User: A loop phenylalanine stands out at the binding site of this target, a bacterial YbaK/prolyl-tRNA synthetase associated region. How does a helical minibinder meet it?

Target sequence: MNDIYKILKDLGISFKEYNHPAVFTVEEALLHKGEIDGAKIKNLFLRNKKGDKHFLFITDAFKDIDLKKLSEVTGERKLGFASLERLQKYLKLTPGSVSPLGIINDVSKEVTILLDKELLYNNDKLNFHPNINTSTIQISKDDFYKFLRWAGNEVKEIEI

Starting binder: MLKELFLEFKKQFGMTEEEFNYLYDYFSKEFEKNKSEETSEETFFQHFYDEILYRLYRLRKKQ

Computed backbone of the complex, before any changes:
């Protein structure tokens, strides 16, 4: 059972919720529900070359991705996309519902969050799936930081 | 397989040939730039599914 709503409530985090068909994007929700403001984000589940470290890279949806540069900035050797099997294992998410809020499923705190500083500098509100692909919630960036502090995973704020 | 995934996407969202060519060319380059030995085309496509839709929407907004 997804406890994300209870956790957000217990943390005192206000959110707006937009229900929509089972879609993988905010844009399809906009077509059915009207316009949703705030950042459009992408979440890339990554691994190092050895496969013993995992990362959730959170950035602007339209950011040009260069994993070689990201590897250099993070000091990791040859980052790559983690398989869908690894996504299920570590975050218990399916492809259409990946979000930073899925970090609650990482009980061992093995996943490091790589947070693009530019995303949060440019945006005051962020839109996420609450670990299901039929809903999108919007929270403020300050409350997103509050959530990350509570989650306890290592967070690396990066410039890329 | 990546092309097949994009062709199914094209059918699902009623993309024009121009929209398809633009997105497929862009993401084929992204795949080649960022793939590792373990990166399947399906894994890549699923990681970028939302961005593909965002870019399709952005293309249509300009029209």
């Amino acid at each position: 059972m997804n406890d994300i709503y209870k956790i957000l409530k217990d943390l005192g985090i206000s959110f707006k919720e937009y229900n929509h068909p089972a879609v993988f994007t905010v844009e399809e929700a906009l077509l059915h529900k009207g316009e949703i403001d705030g950042a459009k984000i992408k979440n890339l589940f990554l691994r190092n070359k050895k496969g013993d470290k995992h990362f959730l890279f959170i950035t602007d949806a339209f950011k040009d991705i260069d994993l070689k540069k990201l590897s250099e900035v993070t000091g990791e050797r040859k980052l790559g996309f983690a398989s869908l099997e690894r996504l299920q294992k570590y975050l218990k998410l399916t492809p259409g519902s990946v979000s930073p809020l899925g970090i609650i499923n990482d009980v061992s705190k093995e996943v490091t969050i790589l947070l693009d500083k530019e995303l949060l500098y440019n945006n005051d509100k962020l839109n996420f799936h609450p670990n299901i692909n039929t809903s999108t919630i919007q929270i403020s960036k300050d409350d997103f930081y509050k959530f990350l502090r509570w989650a306890g995973n290592e967070v690396k704020e990066i410039e890329i | 397989m990546l092309k097949e995934l994009f062709l199914e996407f094209k059918k699902q969202f009623g993309m024009t040939e121009e929209e398809f060519n633009y997105l497929y060319d862009y993401f084929s380059k992204e795949f080649e730039k960022n793939k590792s030995e373990e990166t399947s085309e399906e894994t890549f496509f699923q990681h970028f599914y939302d961005e593909i839709l965002y870019r399709l929407y952005r293309l249509r907004k300009k029209q």

Reply: That is target Phe81, which binder Asn34, Thr39, Phe44, His47 and Phe48 surround. Farther along, the binder's third helix rests on target Phe62. All structures and outcomes here are computed, and no binding has been measured.

User: The first candidate combines E38K, E42F and Y49D. Binder Glu38, in a loop, forms a salt bridge with target Arg47. In helix 3, Glu42 grazes target Leu84 and Tyr49 has no steady partner. What happens?

Reply: It comes out far behind in the prediction, with no reliable placement on the target. Lysine facing arginine could repel, but the three mutations cannot be separated.

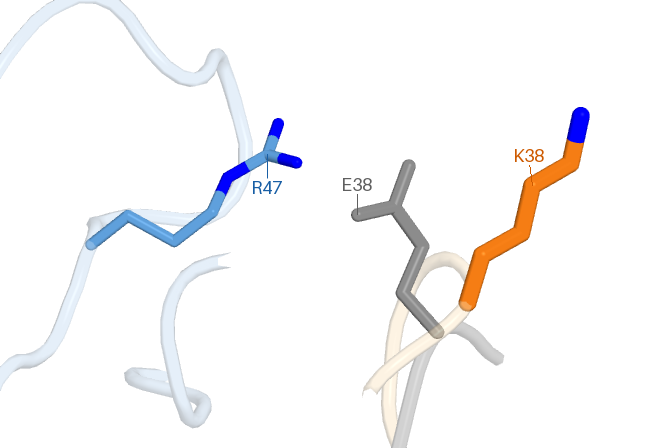
E38K beside target Arg47, with the old side chain gray, the new one orange and target residues blue. These views use one predicted model apiece and draw its polar contacts as dashes; only those that persist from model to model count as bonds in the text.

User: What about E38Q, E42V and R55Q? Besides the same two glutamates, this changes binder Arg55 in helix 3, which lies against target Phe62 and hydrogen bonds to its backbone.

Reply: Predicted affinity falls sharply, and the docking is again uncertain. Glutamine cannot form the salt bridge at 38 and has less reach at 55; either might matter.

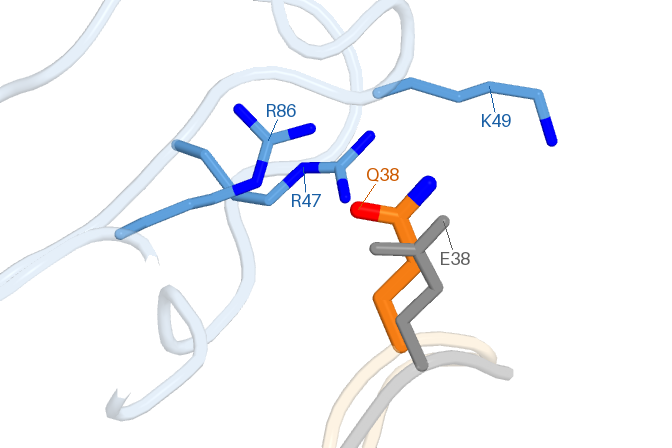
E38Q, overlaid on the starting pose, near target Arg47, Lys49 and Arg86.

User: And E38D with E51L? Binder Glu38 pairs with target Arg47, while Glu51, in helix 3, pairs with target Lys42 and touches Ala61.

Reply: This one comes out behind in the prediction. Asp38 keeps its salt bridge, but Leu51 retains only the Ala61 contact. At target Asp64, binder Lys33 loses its salt bridge and Tyr26 gains a hydrogen bond. Leaving target Lys42 without its acidic partner is a plausible cost.

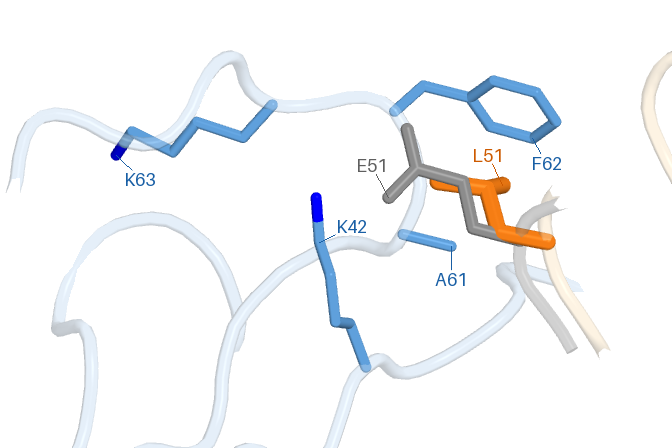
E51L among target Lys42, Ala61, Phe62 and Lys63.

User: Y49I, E51W and R58L all sit in helix 3. Binder Tyr49 has no steady contact, Glu51 pairs with target Lys42, and Arg58 leans on target Phe62. How do they fare?

Reply: Predicted affinity drops steeply, and no dependable pose emerges. Tryptophan is bulky and cannot balance the lysine's charge, though the other mutations may contribute.

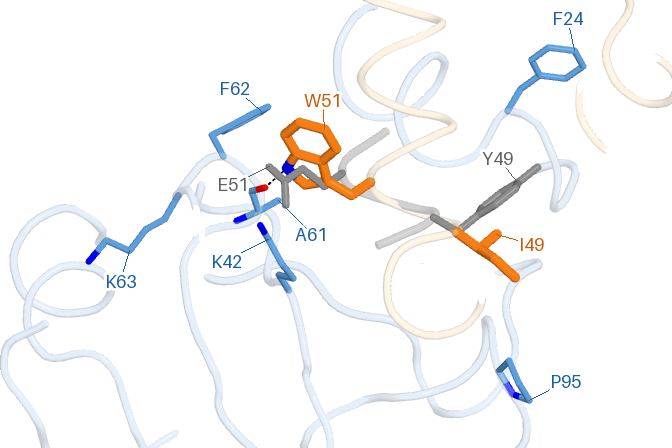
E51W and Y49I with target Phe24, Lys42, Ala61, Phe62 and Pro95.

User: Does S40T matter? Binder Ser40 is a loop residue with no lasting target contact.

Reply: The prediction is essentially unchanged. Threonine finds no partner either, so its extra methyl group probably has little to affect.

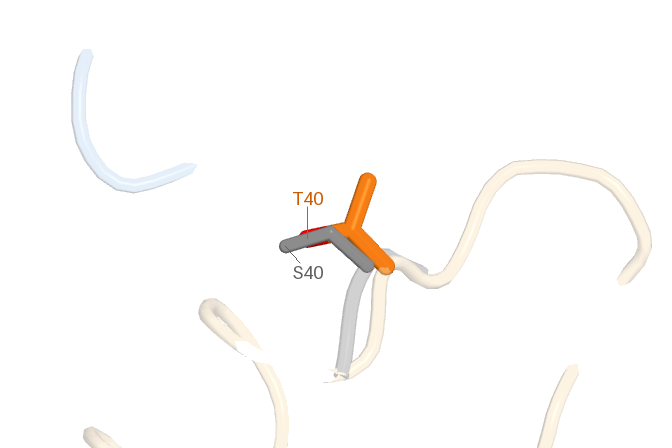
S40T, with no target residue near enough to be drawn.

User: Next come Y54Q and R55E. Binder Tyr54, in helix 3, rests against target Lys40, Ala61 and Phe62, and Arg55 holds the Phe62 backbone.

Reply: The candidate lands far behind in the prediction, without a trustworthy pose. Glutamine offers less nonpolar surface, and glutamate cannot donate a hydrogen bond to a backbone carbonyl, so both may loosen the hold on Phe62.

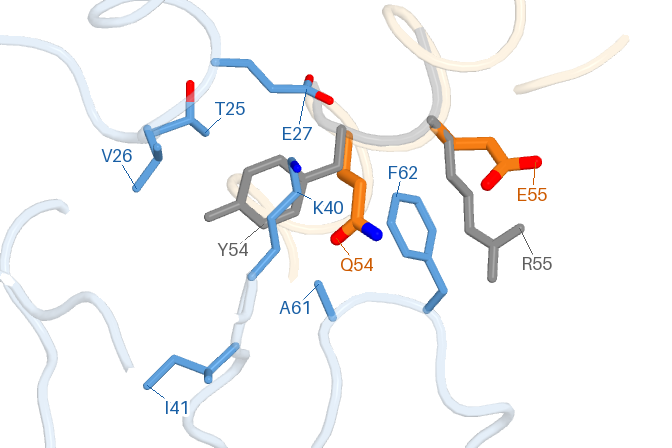
Y54Q and R55E, overlaid on the starting pose, near target Glu27, Lys40, Ala61 and Phe62.

User: How about K33F with Q46A? Binder Lys33, in helix 2, pairs with target Asp64 and bonds to the Ile65 backbone. Gln46, in helix 3, touches target Leu84 and Pro95.

Reply: Predicted affinity holds about level. Phe33 settles against target Asp66, Ala46 keeps Pro95, and binder Tyr26 gains a hydrogen bond to Asp64. The new contacts may offset the lost ones.

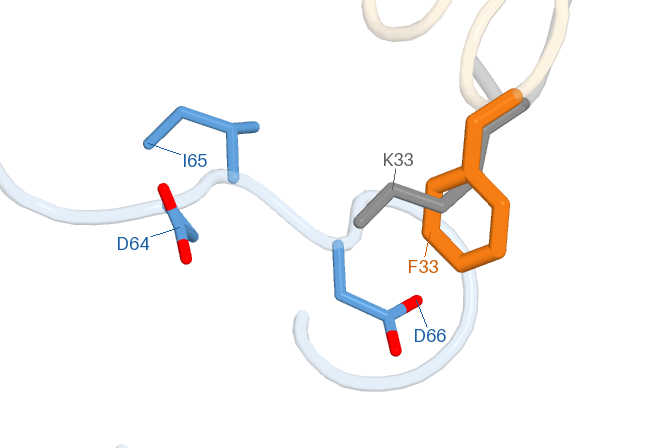
K33F beside target Asp64, Ile65 and Asp66.

User: And L53F with R55H? Binder Leu53, in helix 3, has no steady contact, while Arg55 meets both the ring and backbone of target Phe62.

Reply: Predicted affinity falls. Phe53 reaches target Leu30, and His55 still touches Phe62 but without the backbone hydrogen bond. Binder Lys33 also loses its bonds to target Asp64 and Ile65, while Tyr26 gains one to Asp64. Histidine may be too short to replace arginine.

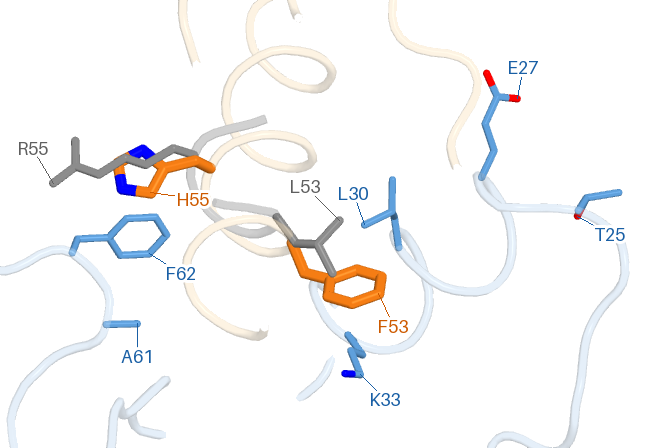
L53F and R55H near target Glu27, Leu30, Ala61 and Phe62.

User: What does E30L do alone? Binder Glu30, in helix 2, sits close to target Asp64.

Reply: It comes out ahead in the prediction and becomes the current lead. Leu30 only brushes target Asp64 and Ile65, and binder Lys33 loses its bond to the Ile65 backbone. With so little new packing, the gain probably comes from removing repulsion between neighboring negative charges.

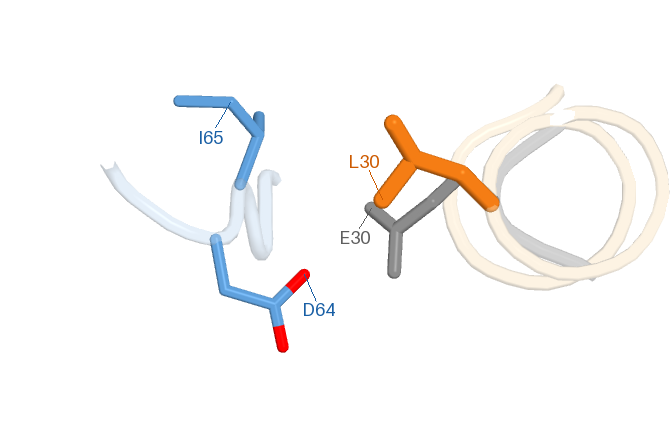
E30L next to target Asp64 and Ile65.

User: Onto that lead go E38K, T43I and F48Y. Binder Glu38 pairs with target Arg47. In helix 3, Thr43 touches target Phe81, and Phe48 nestles among target Leu44, Ile65 and Phe81.

Reply: The prediction puts this far behind. Lys38 merely skims Arg47 and Phe81, Ile43 meets Phe81 and Ser83, and Tyr48 keeps only Phe81. Binder Thr39 gains a bond to the Phe81 backbone, but Asn34 stops packing against Ile65 and Phe81. A hydroxyl may suit this greasy patch poorly, although the charge reversal is also suspect.

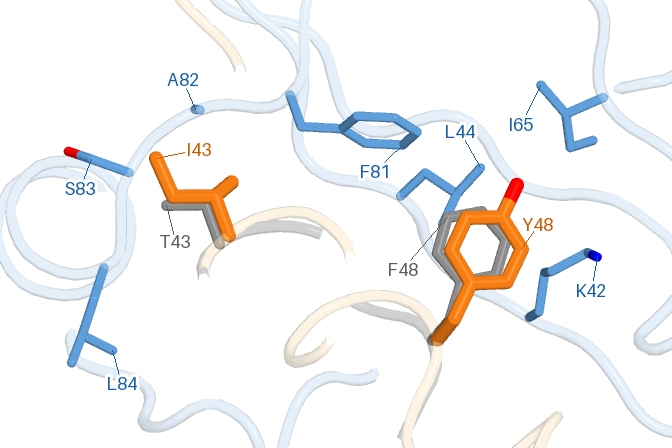
F48Y and T43I with target Leu44, Ile65, Phe81 and Ser83.

User: What about D50N? Binder Asp50, in helix 3, has no regular partner.

Reply: Predicted affinity barely moves, so the current lead stays. Asn50 hydrogen bonds to the backbone of target Gly96, and binder Leu53 reaches target Val23, while binder Tyr54 loses target Ala61. A new hydrogen bond need not bring a net gain.

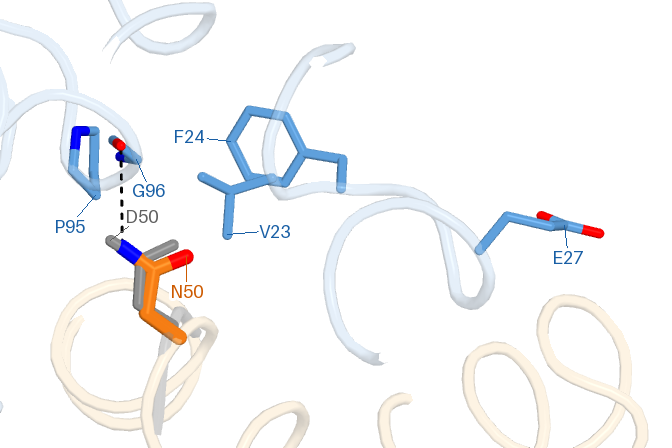
D50N near target Val23, Phe24, Pro95 and Gly96.

User: Then F13H with Y54L? Binder Phe13, in helix 1, makes no steady target contact. Tyr54 now hydrogen bonds to target Glu27 and also touches Lys40, Ala61 and Phe62.

Reply: Predicted affinity rises, and both mutations enter the current lead. His13 stays off the interface, and Leu54 touches only Phe62. The contacts alone do not explain the gain. A compact nonpolar side chain may fit better there, but an indirect effect of His13 remains possible.

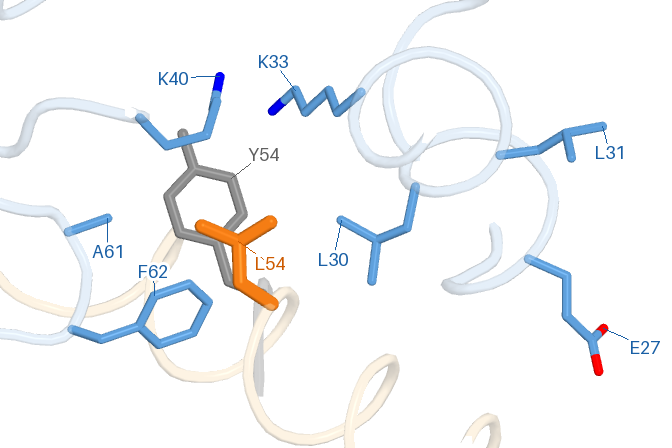
Y54L among target Glu27, Lys40, Ala61 and Phe62.

User: How do Y26L and R55Q fare? In this lead, binder Tyr26 in helix 2 hydrogen bonds to target Asp64, and Arg55 still bonds to the Phe62 backbone.

Reply: They come out far behind in the prediction. Leu26 has no steady partner and Gln55 hardly reaches Phe62, though binder Tyr57 picks up target Leu31. Losing both hydrogen bonds probably loosens the hold on this target loop.

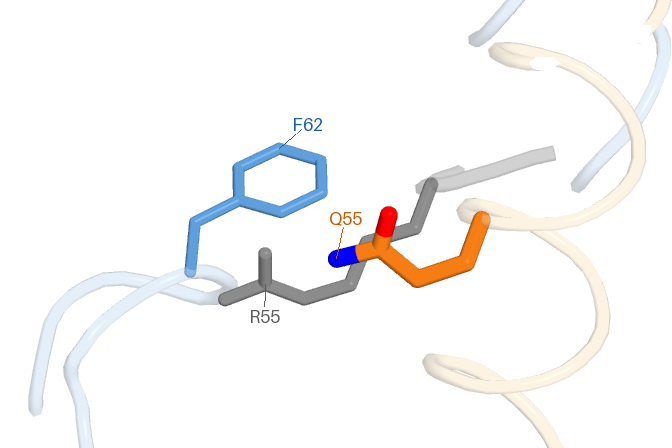
R55Q beside target Phe62.

User: And R55Q alone, replacing only the arginine that lies against target Phe62?

Reply: Predicted affinity falls, though less steeply. Gln55 touches Phe62 without bonding to its backbone. Binder Tyr26 loses its bond to target Asp64, while Phe48 gains contact with target Lys42. This isolates a preference for arginine, probably for its reach and hydrogen bonding, and suggests that Y26L added to the previous loss.

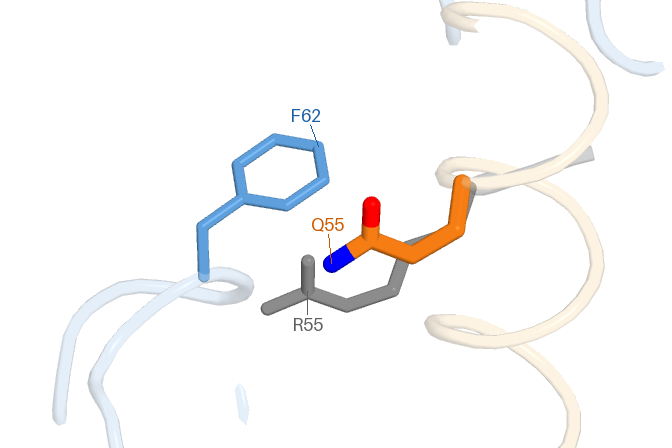
R55Q as a single mutation, with target Phe62.

User: What of Y26R, F44R and L54Y? Binder Tyr26 bonds to target Asp64, Phe44 in helix 3 rests on target Phe81, and Leu54 on target Phe62.

Reply: A large drop in predicted affinity follows. Arg26 pairs with Asp64, Arg44 still touches Phe81, and Tyr54 spreads over target Lys40, Ala61 and Phe62. However, binder Lys33 loses its salt bridge, binder Leu30 and Asn34 slip off target Ile65, and binder Glu51 nears the like-charged Asp64. Putting a charge into the nonpolar cluster around Phe81 may be part of the cost.

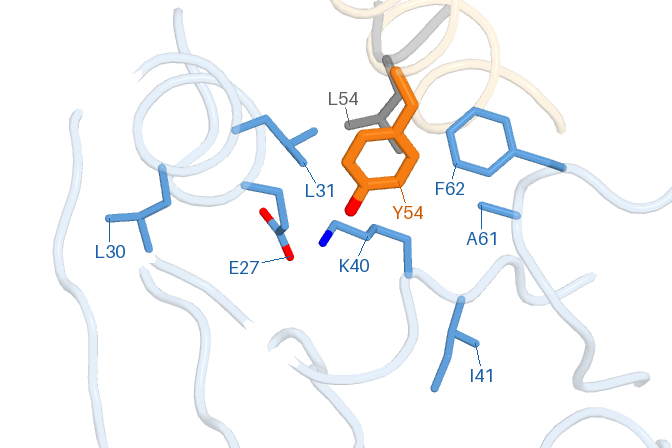
L54Y with target Glu27, Lys40, Ala61 and Phe62.

User: And T43I with L54Y? Binder Thr43 now just skims target Phe81 through Leu84, and Leu54 touches Phe62.

Reply: The pair comes out behind in the prediction. Ile43 packs against target Phe81 and Ser83, and Tyr54 touches Phe62 and hydrogen bonds to target Lys40. Binder Thr39 gains a bond to the Phe81 backbone, but Asn34 loses its Phe81 contact, as in the other candidate with Ile43. Isoleucine may nudge it aside, or leucine may simply suit position 54 better.

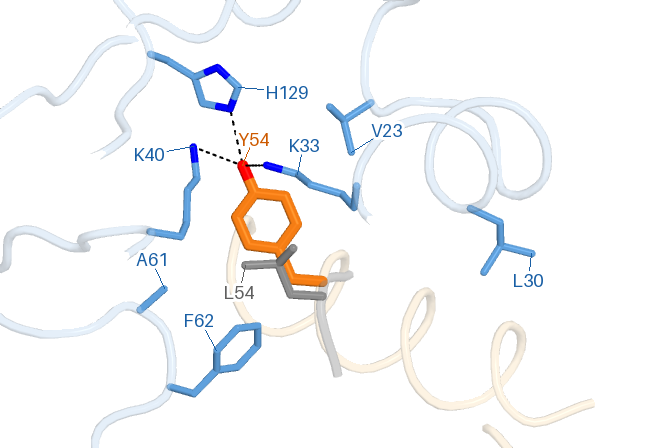
L54Y near target Val23, Leu30, Lys40 and Phe62.

User: What happens with E37P, H47Q and D50N? Binder Glu37, in the loop, and Asp50 have no steady partners. His47, in helix 3, touches target Leu44 and Phe81 and bonds to the Phe45 backbone.

Reply: Predicted affinity rises, making this the current lead. Gln47 rests on target Phe45 and hydrogen bonds to the backbones of both Phe45 and Ala82. Asn50 grazes target Gly96 and His129, and Pro37 has no steady contact. Binder Glu51 gains target Ala61 and Tyr57 gains target Leu31, while Glu38 loses its salt bridge. Glutamine's amide, able to donate and accept hydrogen bonds, is a plausible cause, but proline may also stiffen the loop. D50N alone made little difference earlier.

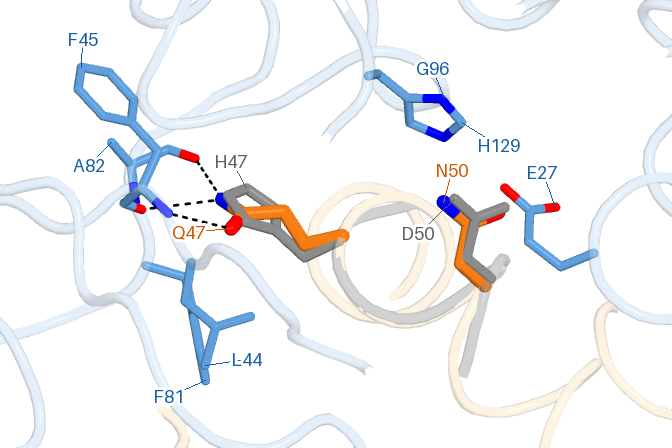
H47Q and D50N with target Phe45, Phe81, Ala82, Gly96 and His129.

User: Which design is best overall?

Reply: That last one, carrying F13H, E30L, E37P, H47Q, D50N and Y54L. It comes out far ahead of the start in the prediction, with a confidently modelled interface.

Final binder: MLKELFLEFKKQHGMTEEEFNYLYDYFSKLFEKNKSPETSEETFFQQFYNEILLRLYRLRKKQ

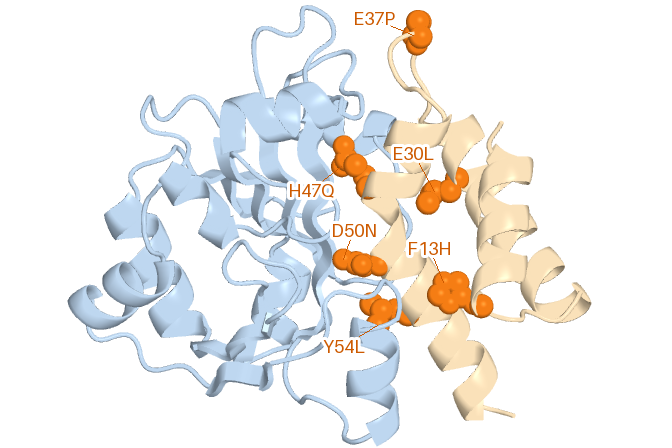
The final complex, with the target pale blue, the binder pale orange and the mutated side chains as orange spheres.

User: So what does this target want from a binder?

Reply: The predictions favor nonpolar packing framed by hydrogen bonds to the target's backbone. Binder Phe44 and Phe48 cover target Phe81, with Phe48 also reaching Leu44 and Ile65. The amides of binder Asn34 and Gln47 bond to the backbone at target Ile65 and Leu67, and at Phe45 and Ala82, respectively. Around target Phe62, the favored binder residues are arginine at 55 and probably leucine at 54, with Arg58 alongside.

Near target Asp64, the predictions favor an uncharged residue such as leucine at binder position 30, and probably tyrosine at 26. An acid at binder position 51 complements target Lys42. The salt bridges from binder Lys33 and Glu38 seem less essential, since designs can fare well without one or the other.

The clearest things to avoid are an acid at 30 and a shorter replacement for Arg55. On evidence from combined mutations only, the predictions also disfavor lysine at 38, isoleucine at 43, arginine at 44, tyrosine at 48 and a hydrophobic residue at 51.